Variants of an Antibody Fv Against an HNH Domain-Containing Protein

The target is an HNH domain-containing protein from a Pseudonocardiales bacterium.

Target sequence: MLRDQLDPAAAIRHAETVCLDSGKTNRTPCWICGRPIRYARAAVHRLIGVADGGDPTDPDNLVPAHRSCAPVPNSRRW

Starting Fv, VH and VL: VH: DVQLQESGPGLVKPSQSLSLTCTVTGYSITSGYDWNWIRQFPGNELEWMGYISDDGSTNYNPSLKSRISITRDTSKNQFFLQLNPVTTEDTATYYCARNHYLRKDFDYWGQGTLVTVSA VL: DIKMTQSPSLMSASPGEKVTMTCSASSSVNPVYWYQQKPRSSPKPWIYLNSKLASGVPARFSGSGSGTSYSLTISSMEAEDAATYYCQQVNNLITTFGAGTKLEIK

Structure prediction before any mutation:
Amino acid sequence: MLRDQLDPAAAIRHAETVCLDSGKTNRTPCWICGRPIRYARAAVHRLIGVADGGDPTDPDNLVPAHRSCAPVPNSRRW
Amino acid sequence: DVQLQESGPGLVKPSQSLSLTCTVTGYSITSGYDWNWIRQFPGNELEWMGYISDDGSTNYNPSLKSRISITRDTSKNQFFLQLNPVTTEDTATYYCARNHYLRKDFDYWGQGTLVTVSA
Amino acid sequence: DIKMTQSPSLMSASPGEKVTMTCSASSSVNPVYWYQQKPRSSPKPWIYLNSKLASGVPARFSGSGSGTSYSLTISSMEAEDAATYYCQQVNNLITTFGAGTKLEIK
Repeated sequence: MLRDQLDPAAAIRHAETVCLDSGKTNRTPCWICGRPIRYARAAVHRLIGVADGGDPTDPDNLVPAHRSCAPVPNSRRW
Repeated sequence: DVQLQESGPGLVKPSQSLSLTCTVTGYSITSGYDWNWIRQFPGNELEWMGYISDDGSTNYNPSLKSRISITRDTSKNQFFLQLNPVTTEDTATYYCARNHYLRKDFDYWGQGTLVTVSA
Repeated sequence: DIKMTQSPSLMSASPGEKVTMTCSASSSVNPVYWYQQKPRSSPKPWIYLNSKLASGVPARFSGSGSGTSYSLTISSMEAEDAATYYCQQVNNLITTFGAGTKLEIK
């Protein structure tokens, strides 16, 4: 029995941990701005949101980013 | 329905400037996407040239950085390419295309316009 | 920075044959996207996020891969699948494409 079938929140945390561990190892830059990440303070973003049918645990849907690089698809920043 | 269409001169002389317009209908160029120029050489190789983002910031292929400028007119919902100076190696079909800033793939492309650089 | 190498540059397949083409990256990339292009047409989205089919793409197409090695597979070749296929990646906000695999019908 897969762990994510029993506890969806734990499956999400595990997928995010894997994403960040890989990003730290490879020194992956922020997906949004392209600049280096301090991985102790990194965030994980989904390329396709759950509301749009994205799988929140799919490793191909997760990317590392700065916490400050908010995904606001229709925003005009001041 | 989102549509992109390239326009501009099909013939440019070497050492001059190439200028193209992409006209966008069905979606605002200020709303969450990057607006790209991509060209295809006669040998079919694709090259991403750069984009102007929804907030007006630009990002260029380092190989073109000294020659490229991408600008926009939000009131006309258009964005523009300038490449200066050009050589015969810039002969290509030029496409405009958009990507969502998170996904990065190009979901809509224009038809493309051939630009020949010839003396 | 990152070079995408597509193999083979040219291939042929008969109707019903399985087709596999590859896209290799000079360093680890994720995700990879694929486009189909027919003559006198712009590239069309074909596969996104390594393995997901764009709208209208026949189920005989699949994508797979990770790290530096990605592939596009057609389980059973159809005449309409003759086209050039390009892979794409993004790194440090710079997009690169592979040189393409031209697929012809025998």

Every structure here is computed, and the effect of each replacement is inferred from how favorably a structure prediction model rates the interface; nothing is measured. Residues are numbered sequentially along each chain.

1. The first mutant carries glutamate in place of VH Gly32 (CDR-H1) and arginine in place of VH Lys104 (CDR-H3). By the model's reckoning, it is a far weaker binder than the parent, which stays as it was. In the parent, Gly32 has no steady target contact, while Lys104 hydrogen-bonds to the backbone of target Trp31 and packs against that residue. In the mutant, neither new side chain can be placed dependably. Arginine keeps lysine's positive charge, so charge alone does not account for the loss, and the pair does not show which replacement is responsible.

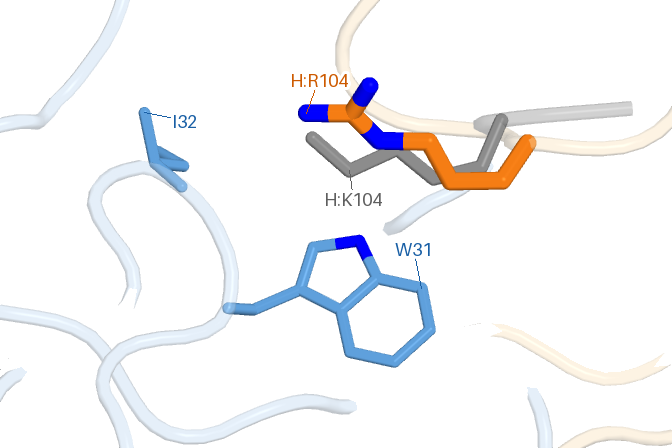
Close-up of arginine in place of VH Lys104, with target Trp31 and Ile32; the old side chain is gray, the new one orange and the target's residues blue. Throughout, dashed lines are the polar contacts of just the one model drawn; the description keeps to bonds found in a majority of the models.

2. The next mutant has tyrosine in place of VL Asn30, in CDR-L1. Judged against the parent, this replacement confers diminished predicted binding, and the parent is kept. Asn30 only grazes target Trp31, Pro59 and Asp60. Tyr30 gains a hydrogen bond to the backbone of Asp60 and packs on that residue, but neighboring VL Asn50 loses its own hydrogen bond and packing there, and VL Pro31 lets go of target Leu47. A likely reason is tyrosine's bulk, which may win its contact at its neighbors' expense.

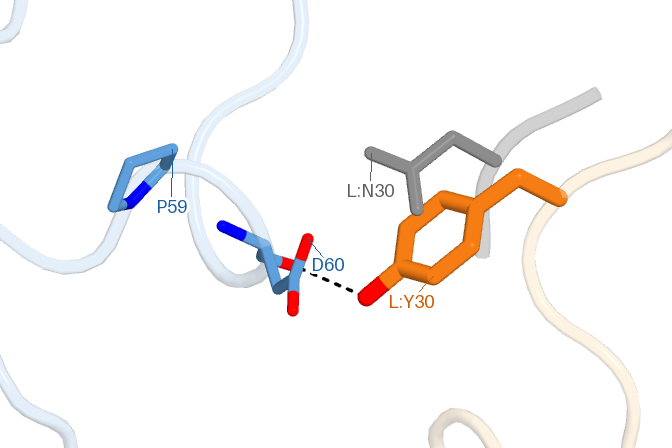
Close-up of tyrosine in place of VL Asn30, with target Pro59 and Asp60.

3. This mutant has valine in place of VH Tyr101, in CDR-H3. The replacement is predicted to enhance affinity for the target, and the mutant becomes the new parent. Tyr101 packs on target Pro71; Val101 packs on target Val72 instead. Nearby, VH Leu102 adds packing on target Leu47 and Val72, and VL Ser28 reaches target Asn26. Valine is small and nonpolar, which plausibly suits a nonpolar neighbor, though the gains at other positions may matter as much.

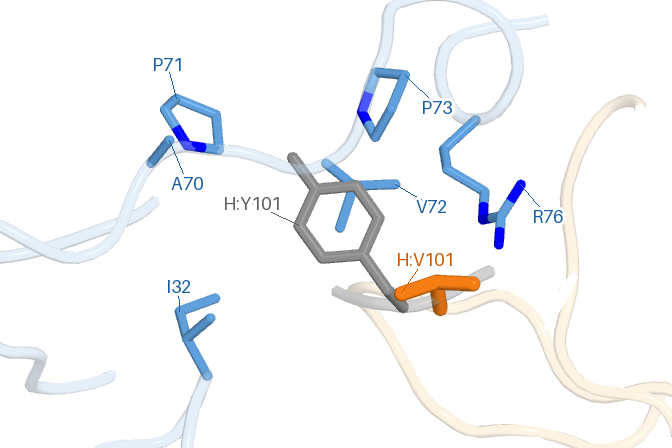
Close-up of valine in place of VH Tyr101, with target Ile32, Ala70, Pro71, Val72, Pro73 and Arg76.

4. Here aspartate stands in place of VL Asn91, in CDR-L3. By the model's reckoning, the mutant is a far weaker binder than the parent, which is retained. Asn91 packs on target Pro29, and Asp91 has no steady contact with the target. VL Ser28 also loses its packing on target Asn26, while small gains by VH Leu102 on target Ile32 and VL Leu93 on target Gly34 do not make up the difference. The two side chains are nearly the same size, so the added negative charge is the likelier problem.

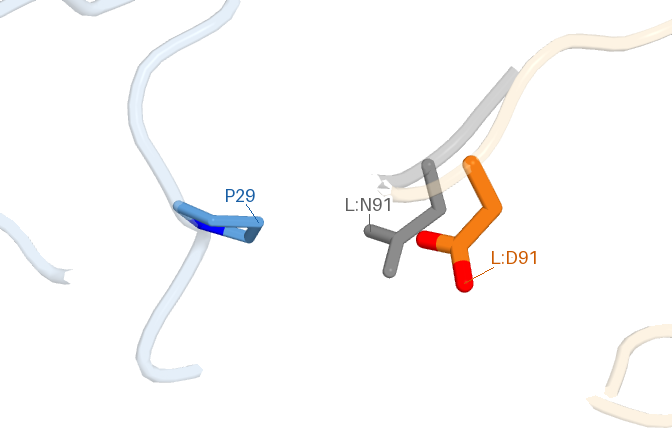
Close-up of aspartate in place of VL Asn91, with target Pro29.

5. This mutant has histidine in place of VL Asn30, in CDR-L1. Judged against the parent, the replacement confers improved predicted binding, and it is carried forward. Asn30 makes only glancing contacts, whereas His30 hydrogen-bonds to the backbone of target Asp60 and Leu62 and packs on Asp60. VH Val101 and Leu102 both lose their packing on target Val72, evidently a tolerable cost. Histidine is polar and aromatic but smaller than tyrosine, which may let it bond here without displacing VL Asn50.

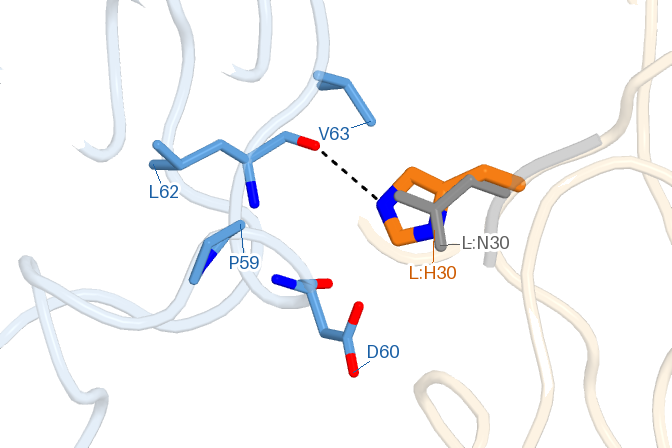
Close-up of histidine in place of VL Asn30, with target Pro59, Asp60, Leu62 and Val63.

6. In this mutant, glycine takes the place of VL Asn92, in CDR-L3. The replacement is predicted to enhance affinity for the target, and the mutant becomes the parent. The contacts offer little explanation: Asn92 lightly touches target Pro29, Gly34 and Arg35, and Gly92 still brushes the first two. Perhaps a polar side chain earned nothing here and its removal eases crowding, but that is only a guess.

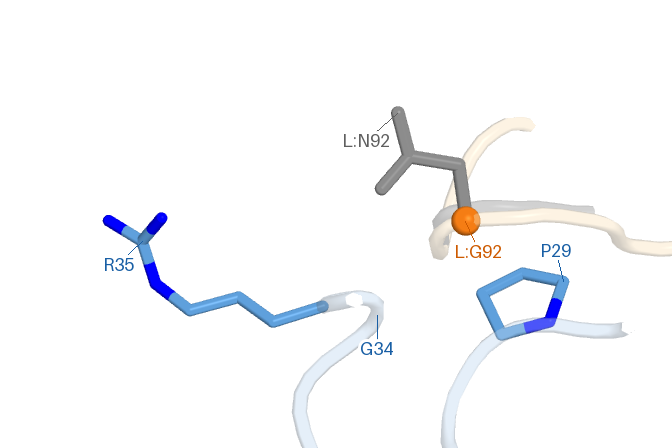
Close-up of glycine in place of VL Asn92, with target Pro29, Gly34 and Arg35.

7. Two replacements come together: aspartate in place of VH Lys104 (CDR-H3) and methionine in place of VL Tyr48 (framework). By the model's reckoning, the mutant is a far weaker binder than the parent, which stays. The parent's Lys104 bonds to the backbone of target Trp31 and packs on it, and its Tyr48 packs on target Ile48. Neither new side chain settles into a reliable position. Aspartate reverses lysine's charge, a plausible cause, but the effects of the two replacements cannot be separated.

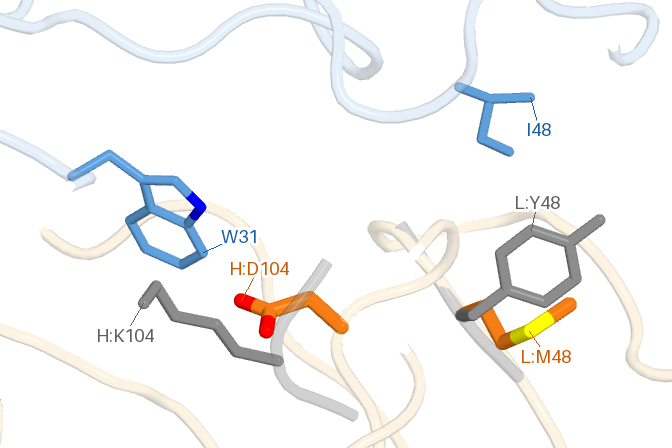
Close-up of aspartate in place of VH Lys104 and methionine in place of VL Tyr48, laid onto the earlier design's pose, with target Trp31 and Ile48.

8. This mutant has tyrosine in place of VL Leu93, in CDR-L3. Judged against the parent, the replacement confers greatly diminished predicted binding, and the parent is unchanged. Leu93 packs on target Cys33 and Gly34; Tyr93 holds no steady contact with the target. Tyrosine is larger and carries a polar hydroxyl, so it probably fits poorly where a compact nonpolar side chain had been.

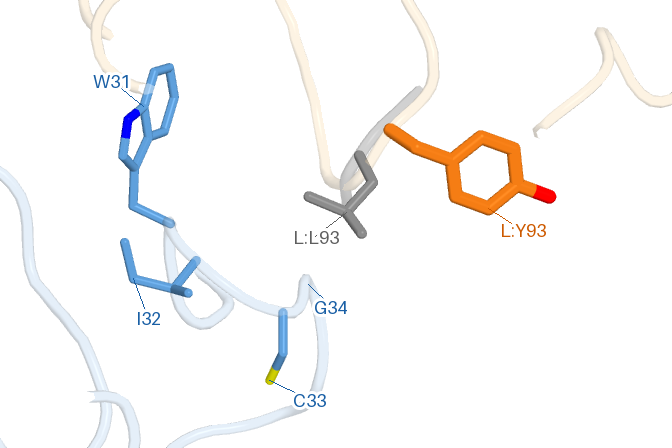
Close-up of tyrosine in place of VL Leu93, with target Trp31, Ile32, Cys33 and Gly34.

9. The mutant has tyrosine in place of VH Val101, in CDR-H3. The replacement is predicted to reduce affinity for the target, and valine stays in the parent. Val101 has no steady contact in this parent, while Tyr101 packs on target Ile32, Arg77 and Trp78. More contact thus comes with a poorer prediction, and the contacts do not say why.

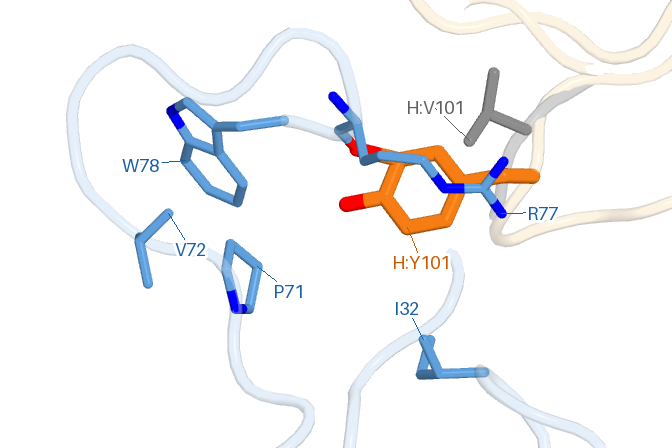
Close-up of tyrosine in place of VH Val101, with target Ile32, Pro71, Val72, Arg77 and Trp78.

10. Alanine now stands in place of VH Lys104, in CDR-H3. By the model's reckoning, this mutant is a far weaker binder than the parent, which is kept. Ala104 still packs on target Trp31, but lysine's hydrogen bond to that residue's backbone is gone, and VL Tyr48 no longer packs on target Ile48. Alanine's side chain cannot hydrogen-bond, so the missing bond is a likely cause.

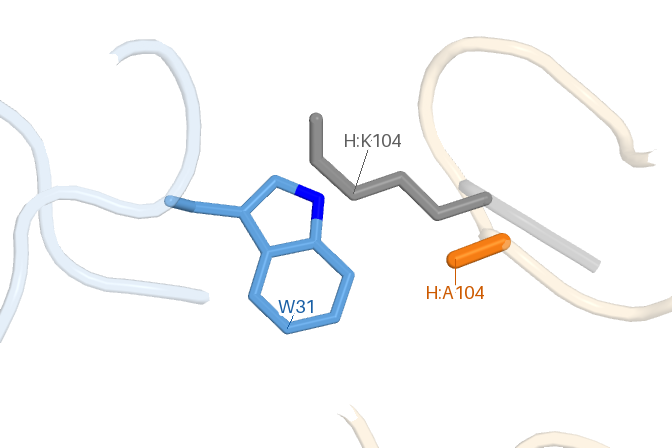
Close-up of alanine in place of VH Lys104, with target Trp31.

11. This mutant pairs alanine in place of VL Gly92 with tyrosine in place of VL Leu93, both in CDR-L3. Judged against the parent, the pair confers diminished predicted binding, and neither is adopted. Ala92 makes only faint contact, as Gly92 did, and Tyr93 again has no steady hold where Leu93 packs on target Cys33 and Gly34. VL Asn91 also loses target Pro29, while VL Leu49 gains target Asn61. Tyrosine's poor fit probably contributes, as it did alone; alanine's share is unknown.

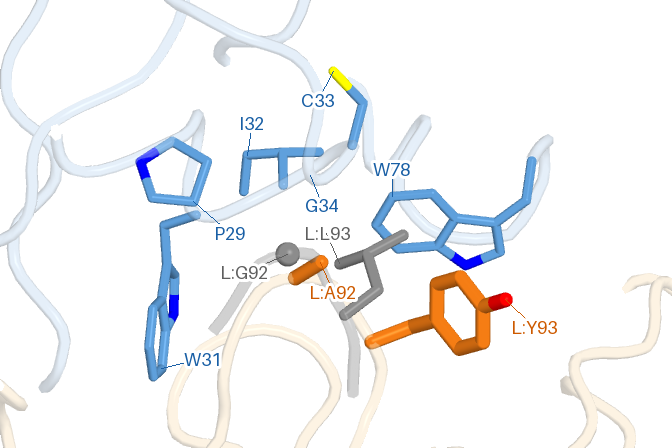
Close-up of tyrosine in place of VL Leu93 and alanine in place of VL Gly92, with target Pro29, Trp31, Ile32, Cys33, Gly34 and Trp78.

12. Serine replaces VH Asp55, in CDR-H2. The replacement is predicted to be roughly neutral with respect to affinity for the target, and the parent keeps aspartate. Neither side chain has a steady target contact, which probably explains why exchanging a charged group for a small polar one matters so little.

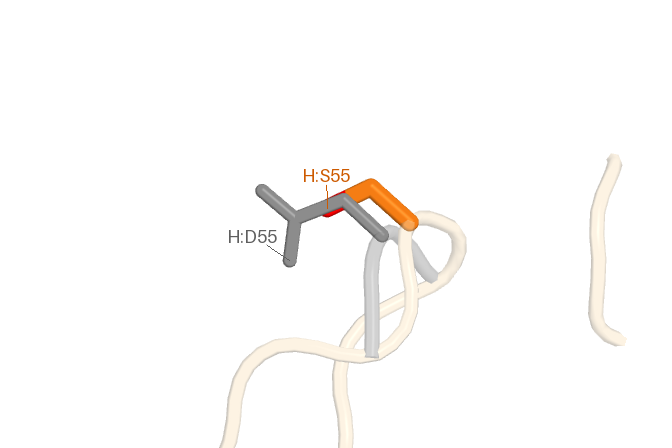
Close-up of serine in place of VH Asp55, with no target residue close enough to be drawn.

13. Glycine replaces VL Pro31, in CDR-L1. By the model's reckoning, the mutant is a weaker binder than the parent, which remains. Pro31 packs on target Trp31 and Leu47, and Gly31 makes no steady contact. The whole pose shifts: VL His30 gains packing on target Trp31 and Val63 but loses its bond to the backbone of Leu62, and VH Arg103 and VL Tyr48 both leave target Ile48. Glycine has no side chain to offer these nonpolar residues, the probable root of the loss.

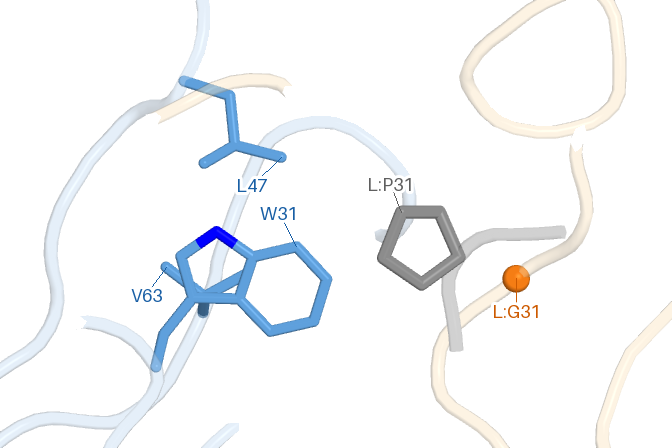
Close-up of glycine in place of VL Pro31, with target Trp31, Leu47 and Val63.

14. Isoleucine replaces VL Leu93, in CDR-L3. Judged against the parent, it confers diminished predicted binding, and leucine is retained. Leu93 packs on target Cys33 and Gly34, but Ile93 merely grazes Cys33. The two side chains match in size and nonpolar character, so shape seems to be what counts.

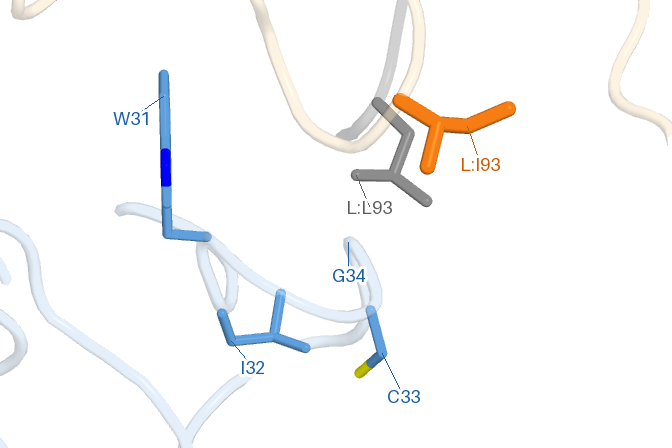
Close-up of isoleucine in place of VL Leu93, with target Trp31, Ile32, Cys33 and Gly34.

15. This mutant combines phenylalanine in place of VL Pro31 (CDR-L1) with histidine in place of VL Gly92 (CDR-L3). The pair is predicted to reduce affinity for the target greatly, and the parent stands. Phe31 keeps proline's packing on target Trp31 and Leu47 and adds Asp60 and Val63, while His92 has no steady contact. The pose shifts, however; VL Ser28 loses target Asn26, and VL His30 loses its bond to the backbone of Asp60. Added bulk may disturb the loops, but the pair hides which replacement does the harm.

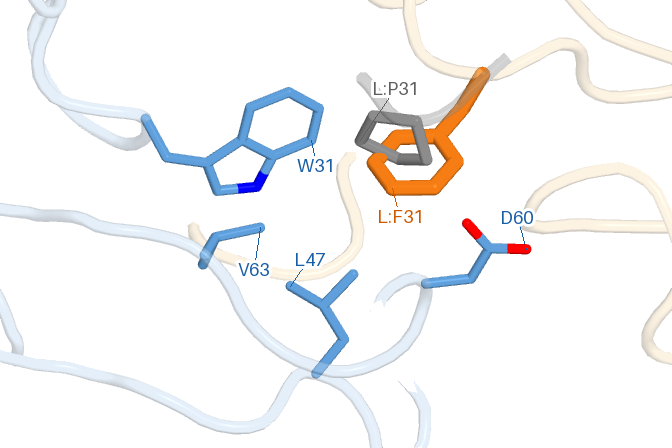
Close-up of phenylalanine in place of VL Pro31, with target Trp31, Leu47, Asp60 and Val63.

16. Serine in place of VH Asn99 joins tyrosine in place of VH Val101, both in CDR-H3. By the model's reckoning, the mutant is a stronger binder than the parent, and both replacements are adopted. Position 99 has no steady target contact before or after. Tyr101 now packs on target Val72 and Pro73, and in CDR-H2, VH Ser53 packs on target Asn74 while VH Asp54 hydrogen-bonds to the backbone of Asn74 and Ser75. Tyrosine alone lowered the prediction earlier, so serine may help by changing the setting, but serine alone is untested.

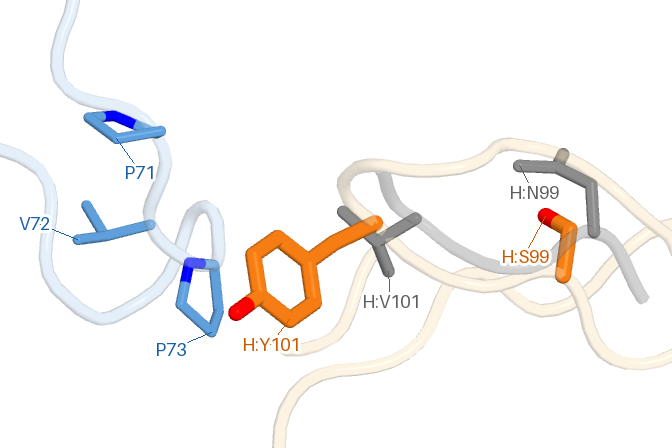
Close-up of tyrosine in place of VH Val101 and serine in place of VH Asn99, with target Pro71, Val72 and Pro73.

The last mutant is the overall best, and is predicted to bind far better than the starting Fv. Position 101 has returned to tyrosine, so the net replacements are serine at VH 99, histidine at VL 30 and glycine at VL 92.

Best Fv, VH and VL: VH: DVQLQESGPGLVKPSQSLSLTCTVTGYSITSGYDWNWIRQFPGNELEWMGYISDDGSTNYNPSLKSRISITRDTSKNQFFLQLNPVTTEDTATYYCARSHYLRKDFDYWGQGTLVTVSA VL: DIKMTQSPSLMSASPGEKVTMTCSASSSVHPVYWYQQKPRSSPKPWIYLNSKLASGVPARFSGSGSGTSYSLTISSMEAEDAATYYCQQVNGLITTFGAGTKLEIK

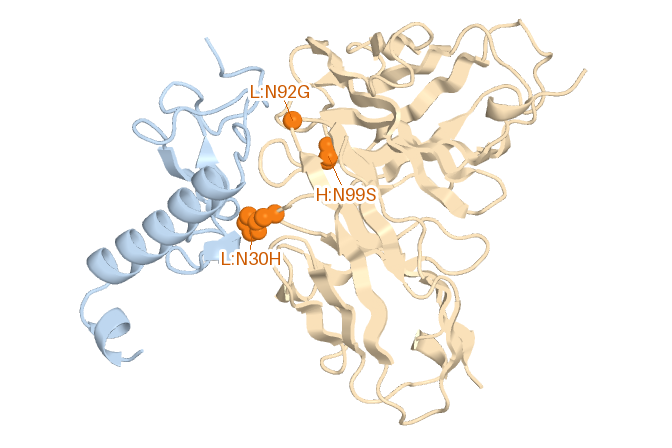
The whole final complex, with the target pale blue, the binder pale orange, and the side chains that differ from the start as orange spheres.

What this target wants from a binder

The predictions favor a lysine at VH 104, bonded to the backbone of target Trp31. Alanine there is costly by itself; arginine and aspartate fail only in company, so their own effects remain open. VL 93 calls for leucine against target Cys33 and Gly34, since tyrosine and isoleucine each do worse alone. VL 31 favors proline against target Trp31 and Leu47: glycine gives up that packing, and phenylalanine is unresolved.

At VL 30, a side chain that bonds to the backbone around target Asp60 helps when it is histidine, but not when it is tyrosine, which was tried in an earlier parent. VL 91 favors neutral asparagine over aspartate beside target Pro29. Glycine suits VL 92, with alanine and histidine tested only in pairs. VL Asn50 and Lys52, which bond to target Asp60 and Asp58, were never varied, but their chemistry suits an acidic patch and seems worth keeping.

VH 101 depends on its surroundings: valine wins in one setting, tyrosine beside Ser99 in another. In the best design, CDR-H2 also meets target Asn74 and Ser75 through polar and acidic side chains. VH Asp55 tolerated serine before it packed there, so that result may no longer hold. Above all, the predictions warn against negative charge at VL 91, bulk at VL 93, and counting contacts as proof of better binding.